The target is the preprotein translocase subunit SecB from Thermoproteota. Its site is a largely nonpolar surface formed by helices, the N-terminal segment and a proline-rich loop.

Target sequence: MPNIGFRIDSVRAERYSLEPVPQLNINMNVMFGKPEKKDDNYLLGFVIKIDCTPPVASIDIKGVVMVTPLNKDEAKALEEEFKKGVPYPLLLTIYSYTLPLVSLLSREMGIPPPIQPPQPPQQPKSLDYHV

The starting design is a 94-residue helical minibinder: SAFFIKLILSAVRFVKDVFIDILEKDPEGNFEYFEKALKSYFKIMGKALRKALKKDKELSEEEKKKFQEEFDKLEEEANKKLEEIKKKLEEKNQ

The two are predicted to dock like this:
Amino acid sequence: MPNIGFRIDSVRAERYSLEPVPQLNINMNVMFGKPEKKDDNYLLGFVIKIDCTPPVASIDIKGVVMVTPLNKDEAKALEEEFKKGVPYPLLLTIYSYTLPLVSLLSREMGIPPPIQPPQPPQQPKSLDYHV
Amino acid sequence: SAFFIKLILSAVRFVKDVFIDILEKDPEGNFEYFEKALKSYFKIMGKALRKALKKDKELSEEEKKKFQEEFDKLEEEANKKLEEIKKKLEEKNQ
Repeated sequence: MPNIGFRIDSVRAERYSLEPVPQLNINMNVMFGKPEKKDDNYLLGFVIKIDCTPPVASIDIKGVVMVTPLNKDEAKALEEEFKKGVPYPLLLTIYSYTLPLVSLLSREMGIPPPIQPPQPPQQPKSLDYHV
Repeated sequence: SAFFIKLILSAVRFVKDVFIDILEKDPEGNFEYFEKALKSYFKIMGKALRKALKKDKELSEEEKKKFQEEFDKLEEEANKKLEEIKKKLEEKNQ
């Protein structure tokens, strides 16, 4: 089975307004860089952006997920999956891994944390994010 | 494909180990929130696994059963750990 690892590279959270709002919508966006192979490891940079409507706060998390295939057959299969986009199990894993940090920051800023996992991305945006 | 199934299982093991480690070290935080999140994660990934197993035409039925049993074992281990942490938290609050 492939090994999965994570690295968080930056965390930013800001509260822009202290006014209470009666209705607050939370949006979570996940963006990915280009998959990069280093030795036997596949690195995928990601950015999670949580923002509000109205814009009272934001959270930005940048990191890298590393997938290490067990053998050459797994490596080829992983490369084929990345051609189709980021596999949904990996997207959900990124969301779940960051959720404790998001929950802490949301609580400290007085906004509700995300309750539902993100929908599968239709077309993930490319980022110029180097791993 | 067999790789996609293996990726699901590796992801589930990783998230389970991370969440349980966090909750064992700091259970007084938002235990109920993370318990619900981990259970929801297992539910969603369980559906993804069952869908991937049903669509796969290369694995034997015995191999499919083994992958499903591995997922069920991970979920059972997680639920046992969550119950242990919950009991410890309730005893501390008495």

Nothing here is measured: the structures and the effects on binding are all computational predictions. At each step, a script makes one substitution in the running best binder, and the result is compared with that design.

## Step 1: F4->R

F4, near the start of the binder's first helix, rests against target P89. Replacing it with arginine is predicted to be tolerated, without gain. R4 trades the proline contact for a salt bridge to target E81, and the two interactions may be of similar worth. The starting design remains the running best.

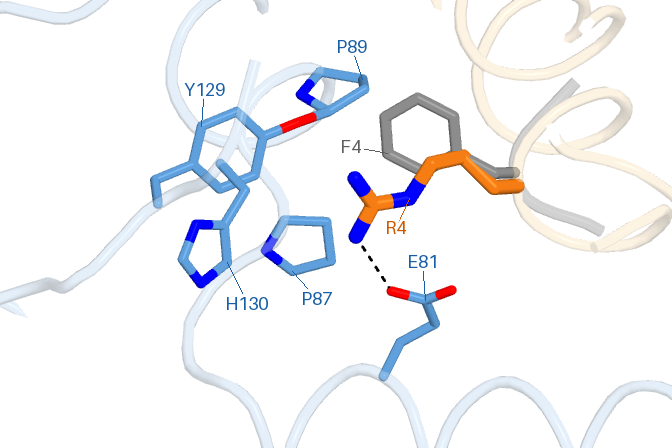
F4->R beside target E81, P87 and P89, with the old side chain in gray, the new one in orange and target residues in blue. Here and below, any dashes link polar atoms that lie close in one sampled model; some don't hold up in repeat predictions, and the text doesn't count them.

## Step 2: F34->E

F34, in the binder's second helix, lies against target P100 and S103. Glutamate here is predicted to improve binding. E34 forms a hydrogen bond with target S103 and a salt bridge with R107, which suggests that this polar patch suits a carboxylate better than a nonpolar ring. The binder also shifts, bringing its F4 against target E81 and P87 while its F3 leaves A77 and E81, so the benefit may not be purely local. F34->E is carried forward.

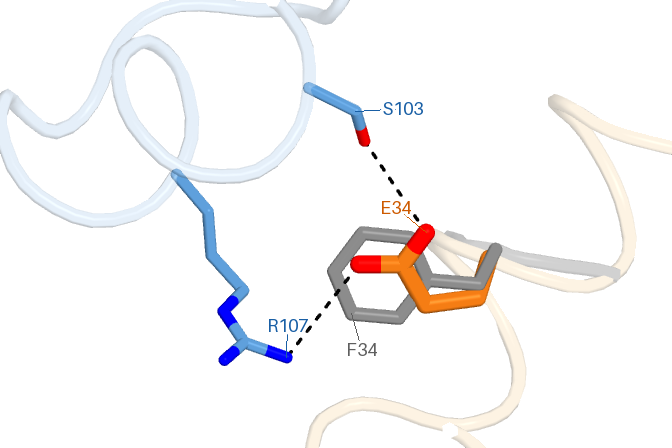
F34->E with target S103 and R107, the old binder superimposed on the new pose.

## Step 3: Y41->A

In the running best, Y41 of the second helix sits among target Y95, S96 and L99 and hydrogen bonds to S96. The alanine variant comes out behind in the prediction. A41 touches only target P117, the binder moves, and its E34 loses the hydrogen bond to target S103. The tyrosine probably both fills space and holds the helix in position. Y41 stays.

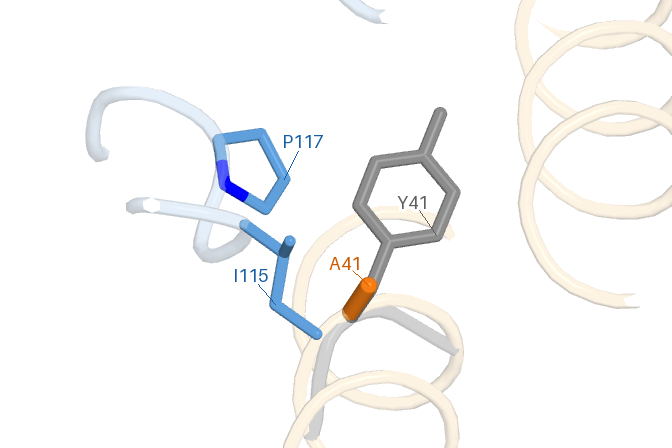
Y41->A with target I115 and P117, the old binder superimposed on the new pose.

## Step 4: F19->I

F19, in the first helix, covers target L99, P100 and S103. Isoleucine in its place is expected to reduce affinity. I19 only grazes P100 and S103 and no longer reaches L99. Hydrophobicity alone seems insufficient, as the shorter, branched side chain lacks the ring's reach. F19 is retained.

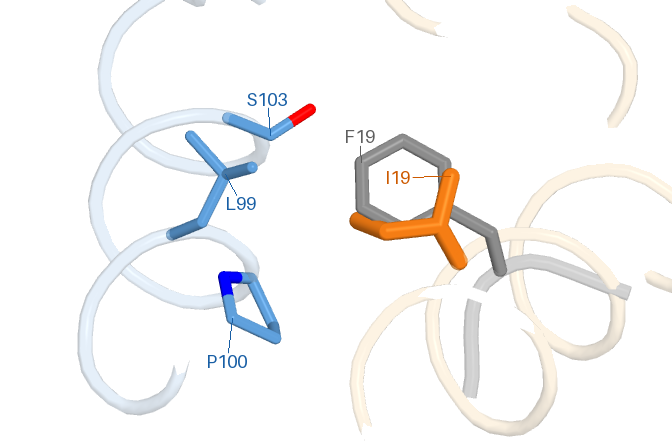
F19->I near target L99, P100 and S103.

## Step 5: F14->Y

F14, midway along the first helix, contacts target Y97 and P100. With tyrosine, predicted binding is about the same. Y14 keeps both partners, so the added hydroxyl appears to be accommodated without contributing much. Binder E34 also settles against target R107, but the running best is unchanged.

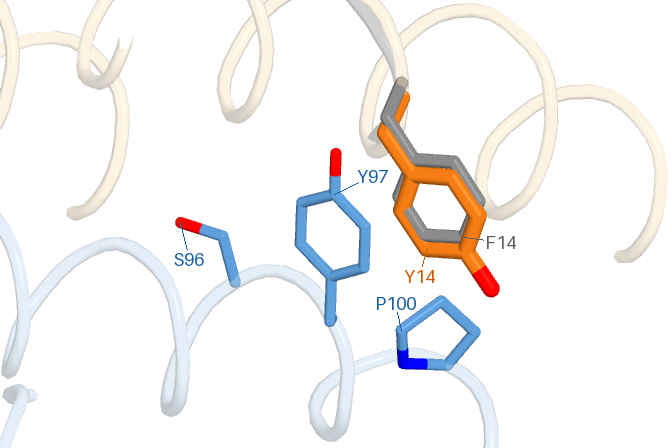
F14->Y beside target S96, Y97 and P100.

## Step 6: S1->N

S1, at the binder's N-terminus, has no consistent contact with the target. Asparagine comes out level in the prediction. N1 brushes target A77, and binder N30 gains a hydrogen bond to the backbone of target I111. A chain end may be too mobile for a light touch to matter. S1 stays.

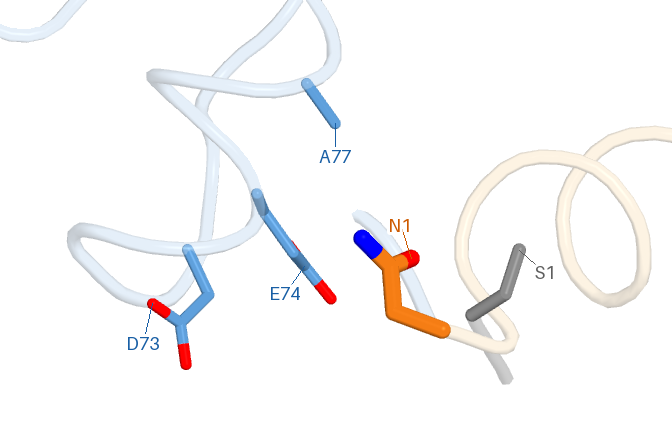
S1->N with target D73, E74 and A77, the old binder superimposed on the new pose.

## Step 7: Y33->D

Y33, in the second helix, lies along target R107, P112 and P113 and hydrogen bonds to the backbone of I111. Aspartate is predicted to be tolerated. D33 keeps only the P113 contact, and binder L7 parts from target P2. A negative charge near target R107 might offset these losses, although no salt bridge from D33 appears. The substitution is not adopted.

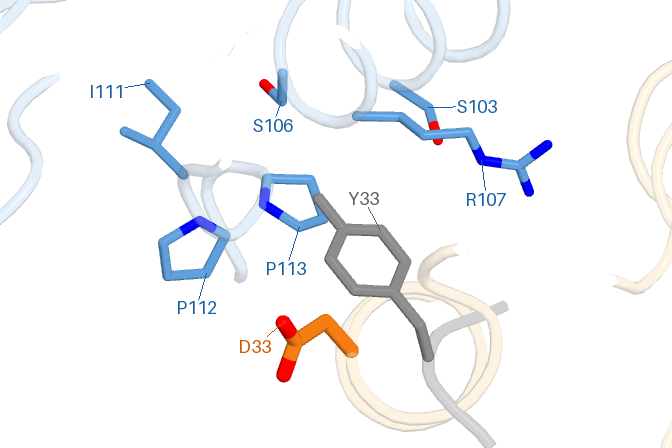
Y33->D among target R107, I111, P112 and P113.

## Step 8: Y33->T

The same tyrosine, with its contacts to target R107 and the I111 to P113 loop segment, now becomes threonine. This is predicted to impair binding. T33 retains only P113, just as aspartate does, so the contacts do not explain the difference. One possibility is that threonine gives up the ring's interactions with no charge to compensate. Y33 remains.

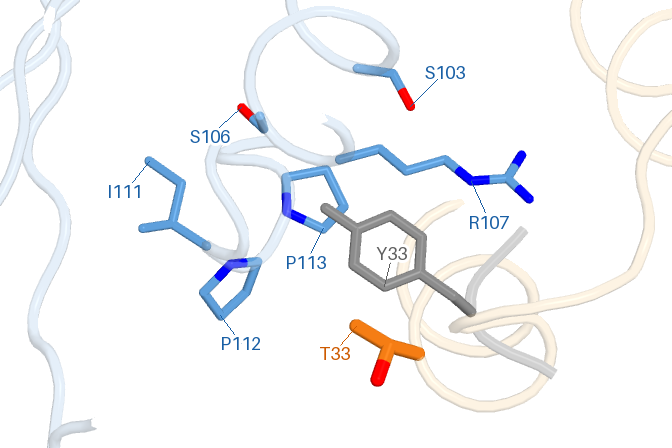
Y33->T among target R107, I111, P112 and P113.

## Step 9: S10->K

S10, in the first helix, makes only glancing contact with target M1 and Y97. By the model, a lysine variant is about as likely to bind. K10 skims those residues and P2, while binder F4 picks up target L78. The longer side chain seems to find no firm partner, and S10 is kept.

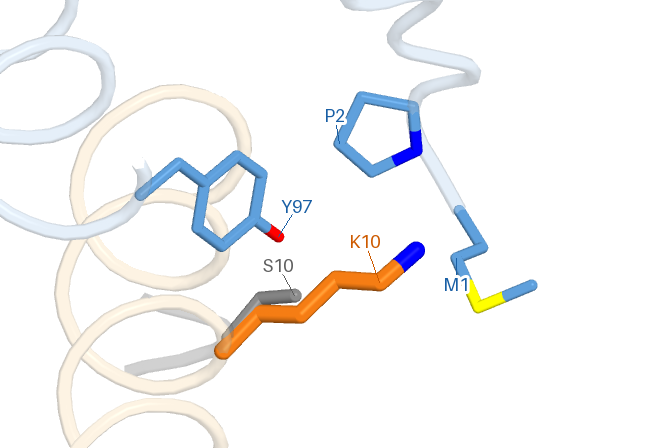
S10->K near target M1, P2 and Y97.

## Step 10: A37->V

A37, one turn along the second helix from E34, touches target I115. Valine here is expected to enhance affinity. V37 nestles against target L99, S103 and P113. Its extra methyl groups probably fill a gap between the target's helix and its proline-rich loop, burying more nonpolar surface. A37->V joins F34->E in the running best.

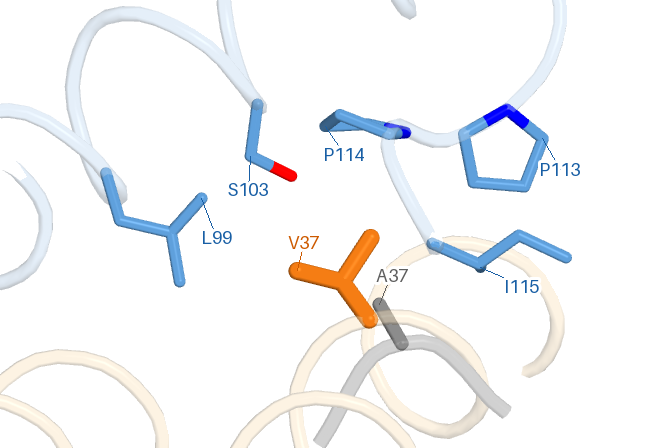
A37->V with target L99, S103, P113, P114 and I115.

## Step 11: K6->A

K6, in the first helix, leans on target P2. Trimming it to alanine is predicted to be tolerated. A6 still meets P2, suggesting that this contact needs neither the length nor the charge of lysine. With no gain, K6 stays.

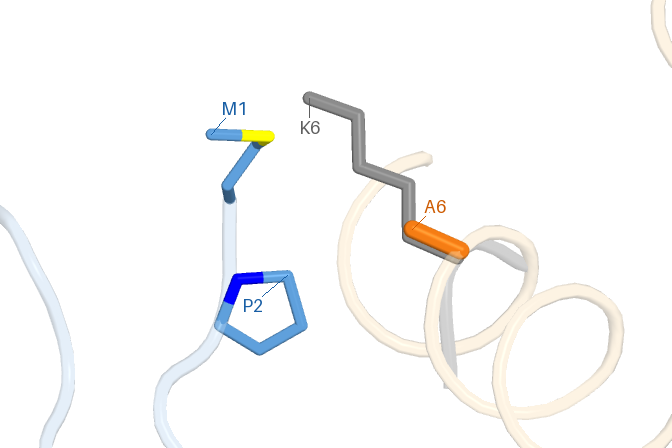
K6->A beside target M1 and P2.

## Step 12: F4->W

Binder F4 now rests on target E81, P87 and P89. Enlarging it to tryptophan leaves predicted binding essentially unchanged. W4 keeps these partners and adds target L78. Elsewhere contacts are both gained and lost, with binder K6 and L7 leaving target P2, so the effects may cancel. F4 is retained.

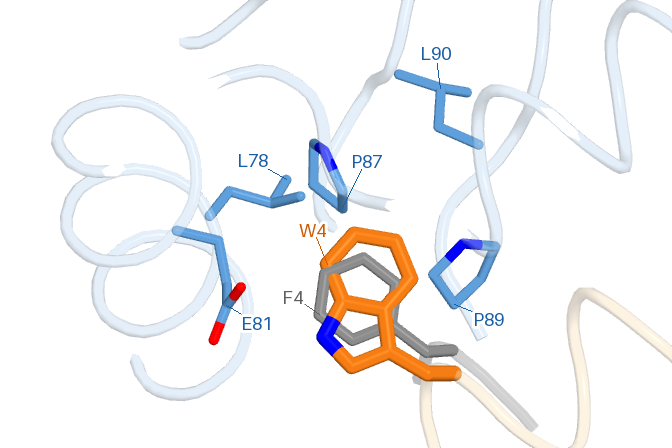
F4->W among target L78, E81, P87 and P89.

## Step 13: I44->V

I44, in the second helix, contacts target Y95 and P117. Valine comes out even in the prediction. One carbon smaller, V44 holds P117 but loses Y95, which implies that this position's contact with Y95 adds little. The running best keeps I44.

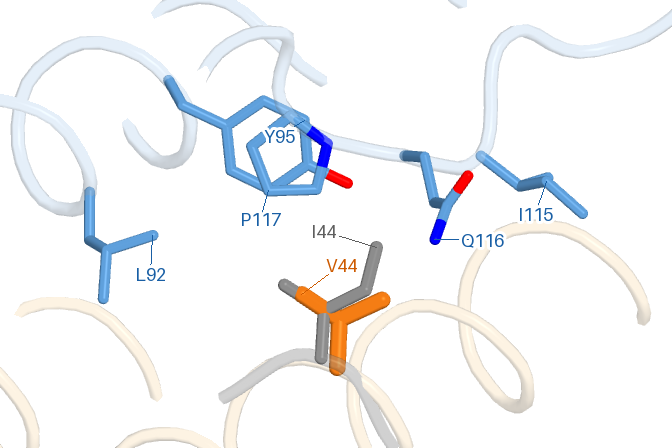
I44->V near target L92, Y95 and P117.

## Step 14: S1->N

Binder S1, still without a regular partner on the target, is again changed to asparagine, now with V37 present. The substitution is predicted to be neutral. N1 again grazes target A77, and binder V37 adds a contact with target P114. The terminus still looks peripheral, and the change is not kept.

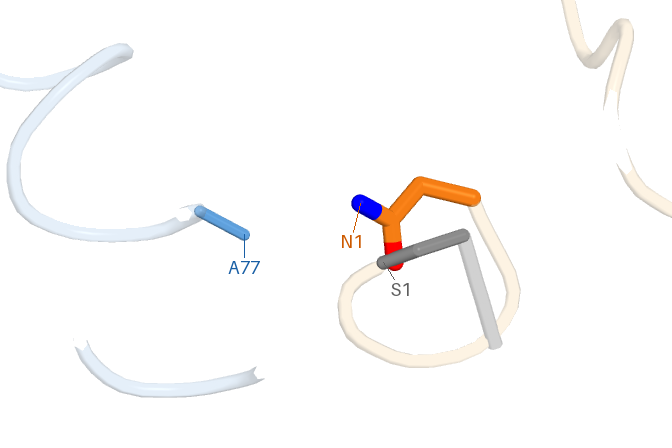
S1->N beside target A77.

## Step 15: F14->Y

Binder F14, against target Y97 and P100, is also changed to tyrosine in the V37 background. Expected affinity stays about the same. This time Y14 contacts only Y97, and binder K6 leaves target P2. Either aromatic ring seems adequate beside Y97, and F14 remains.

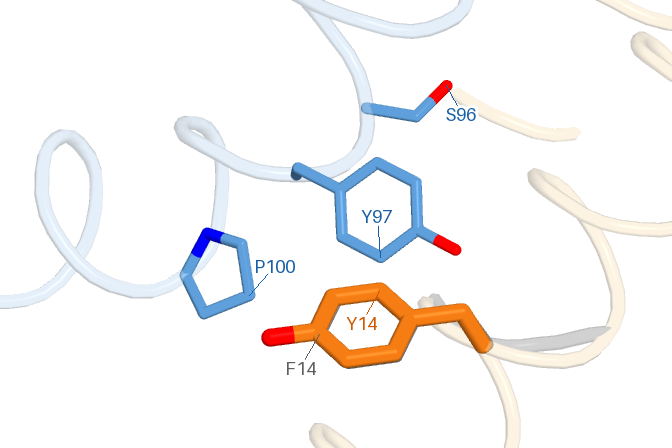
F14->Y with target S96, Y97 and P100.

## Step 16: E34->Y

Binder E34 makes a hydrogen bond to target S103 and a salt bridge to R107. Replacing it with tyrosine is predicted to be severely damaging. Both interactions disappear, and Y34 lies against target P100 instead. The binder shifts, and its F4 loses target E81 and P87. Together with the original phenylalanine, this suggests that an aromatic ring here is a poor substitute for a carboxylate paired with R107. E34 stays.

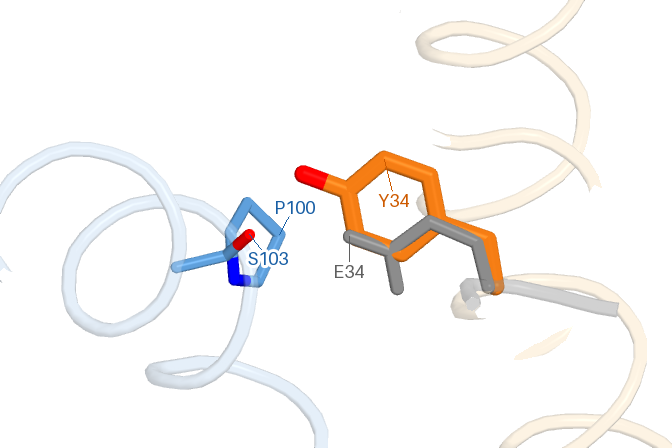
E34->Y with target P100 and S103, the old binder superimposed on the new pose.

## Step 17: A11->H

A11, in the first helix, lightly touches target T93 and S96. With histidine the design is less likely to bind, by the model. H11 presses against T93, S96 and Y97, but binder F3 loses target E74 while gaining M1, and binder K6 and L7 lose target P2. The bulkier, polar ring may crowd a close approach between helices and disturb contacts nearby. A11 is retained.

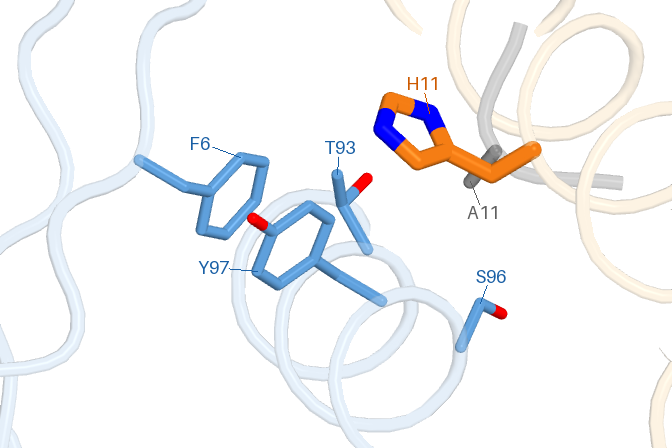
A11->H among target F6, T93, S96 and Y97.

## Step 18: S10->R

Binder S10, at the fringe of target M1 and Y97, becomes arginine. This is predicted to be tolerated. R10 makes fuller contact with M1, while binder F3 loses target E74 and binder K6 and L7 lose target P2. As with lysine, a long cationic side chain seems to offer no net benefit, and S10 stays.

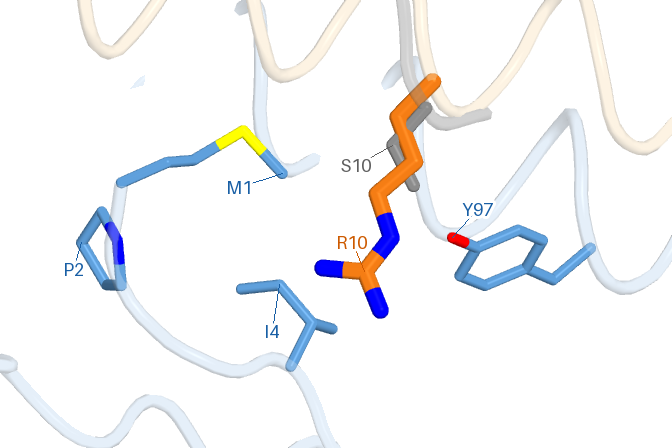
S10->R near target M1, P2, I4 and Y97.

## Step 19: V18->S

V18, in the first helix, sits against target P100. Serine makes no clear difference in the prediction. S18 still reaches P100, so the contact apparently does not require a branched, nonpolar side chain. The running best is unchanged.

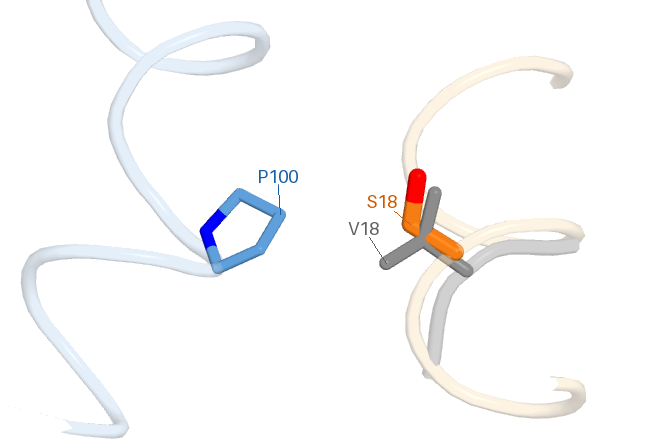
V18->S beside target P100.

## The resulting design

The overall best design carries F34->E/A37->V. It comes out far ahead of the starting design in the prediction, and its interface is modelled with confidence.

Final sequence: SAFFIKLILSAVRFVKDVFIDILEKDPEGNFEYEEKVLKSYFKIMGKALRKALKKDKELSEEEKKKFQEEFDKLEEEANKKLEEIKKKLEEKNQ

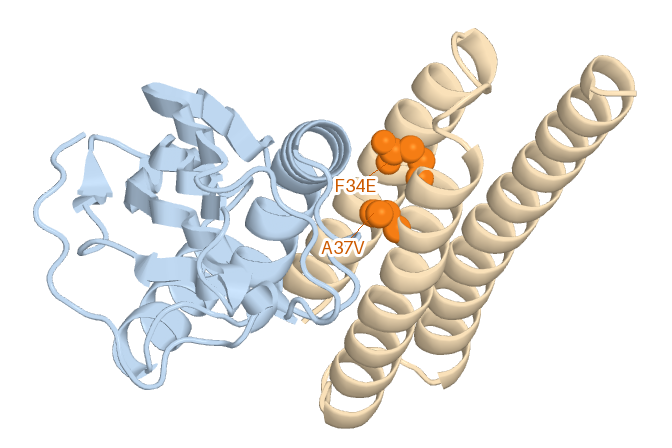
The whole final complex, with the target in pale blue, the binder in pale orange and the substituted side chains, E34 and V37, as orange spheres.

## What this target wants from a binder

The predictions favor a second helix that matches both the polar and the nonpolar parts of the site. Binder position 34 does best with glutamate facing target S103 and R107, and position 37 does better with valine than alanine between target L99 and P113. Large aromatic side chains are favored on the target's S96 to S103 stretch, where binder Y41 supplies packing and a hydrogen bond to S96, and binder F19 covers L99 and P100. Binder Y33 engages the proline-rich loop, although aspartate there fares about as well. Position 11 appears to prefer a small side chain opposite target T93 and S96.

Binder positions 1, 4, 6, 10, 14, 18 and 44 accept the substitutions tried without predicted gain, even when these add a contact or a salt bridge. The changes to avoid, by the model, are cutting Y41 back to alanine, exchanging F19 for isoleucine, placing threonine at 33 or histidine at 11 and, above all, giving up the glutamate at 34 for an aromatic ring.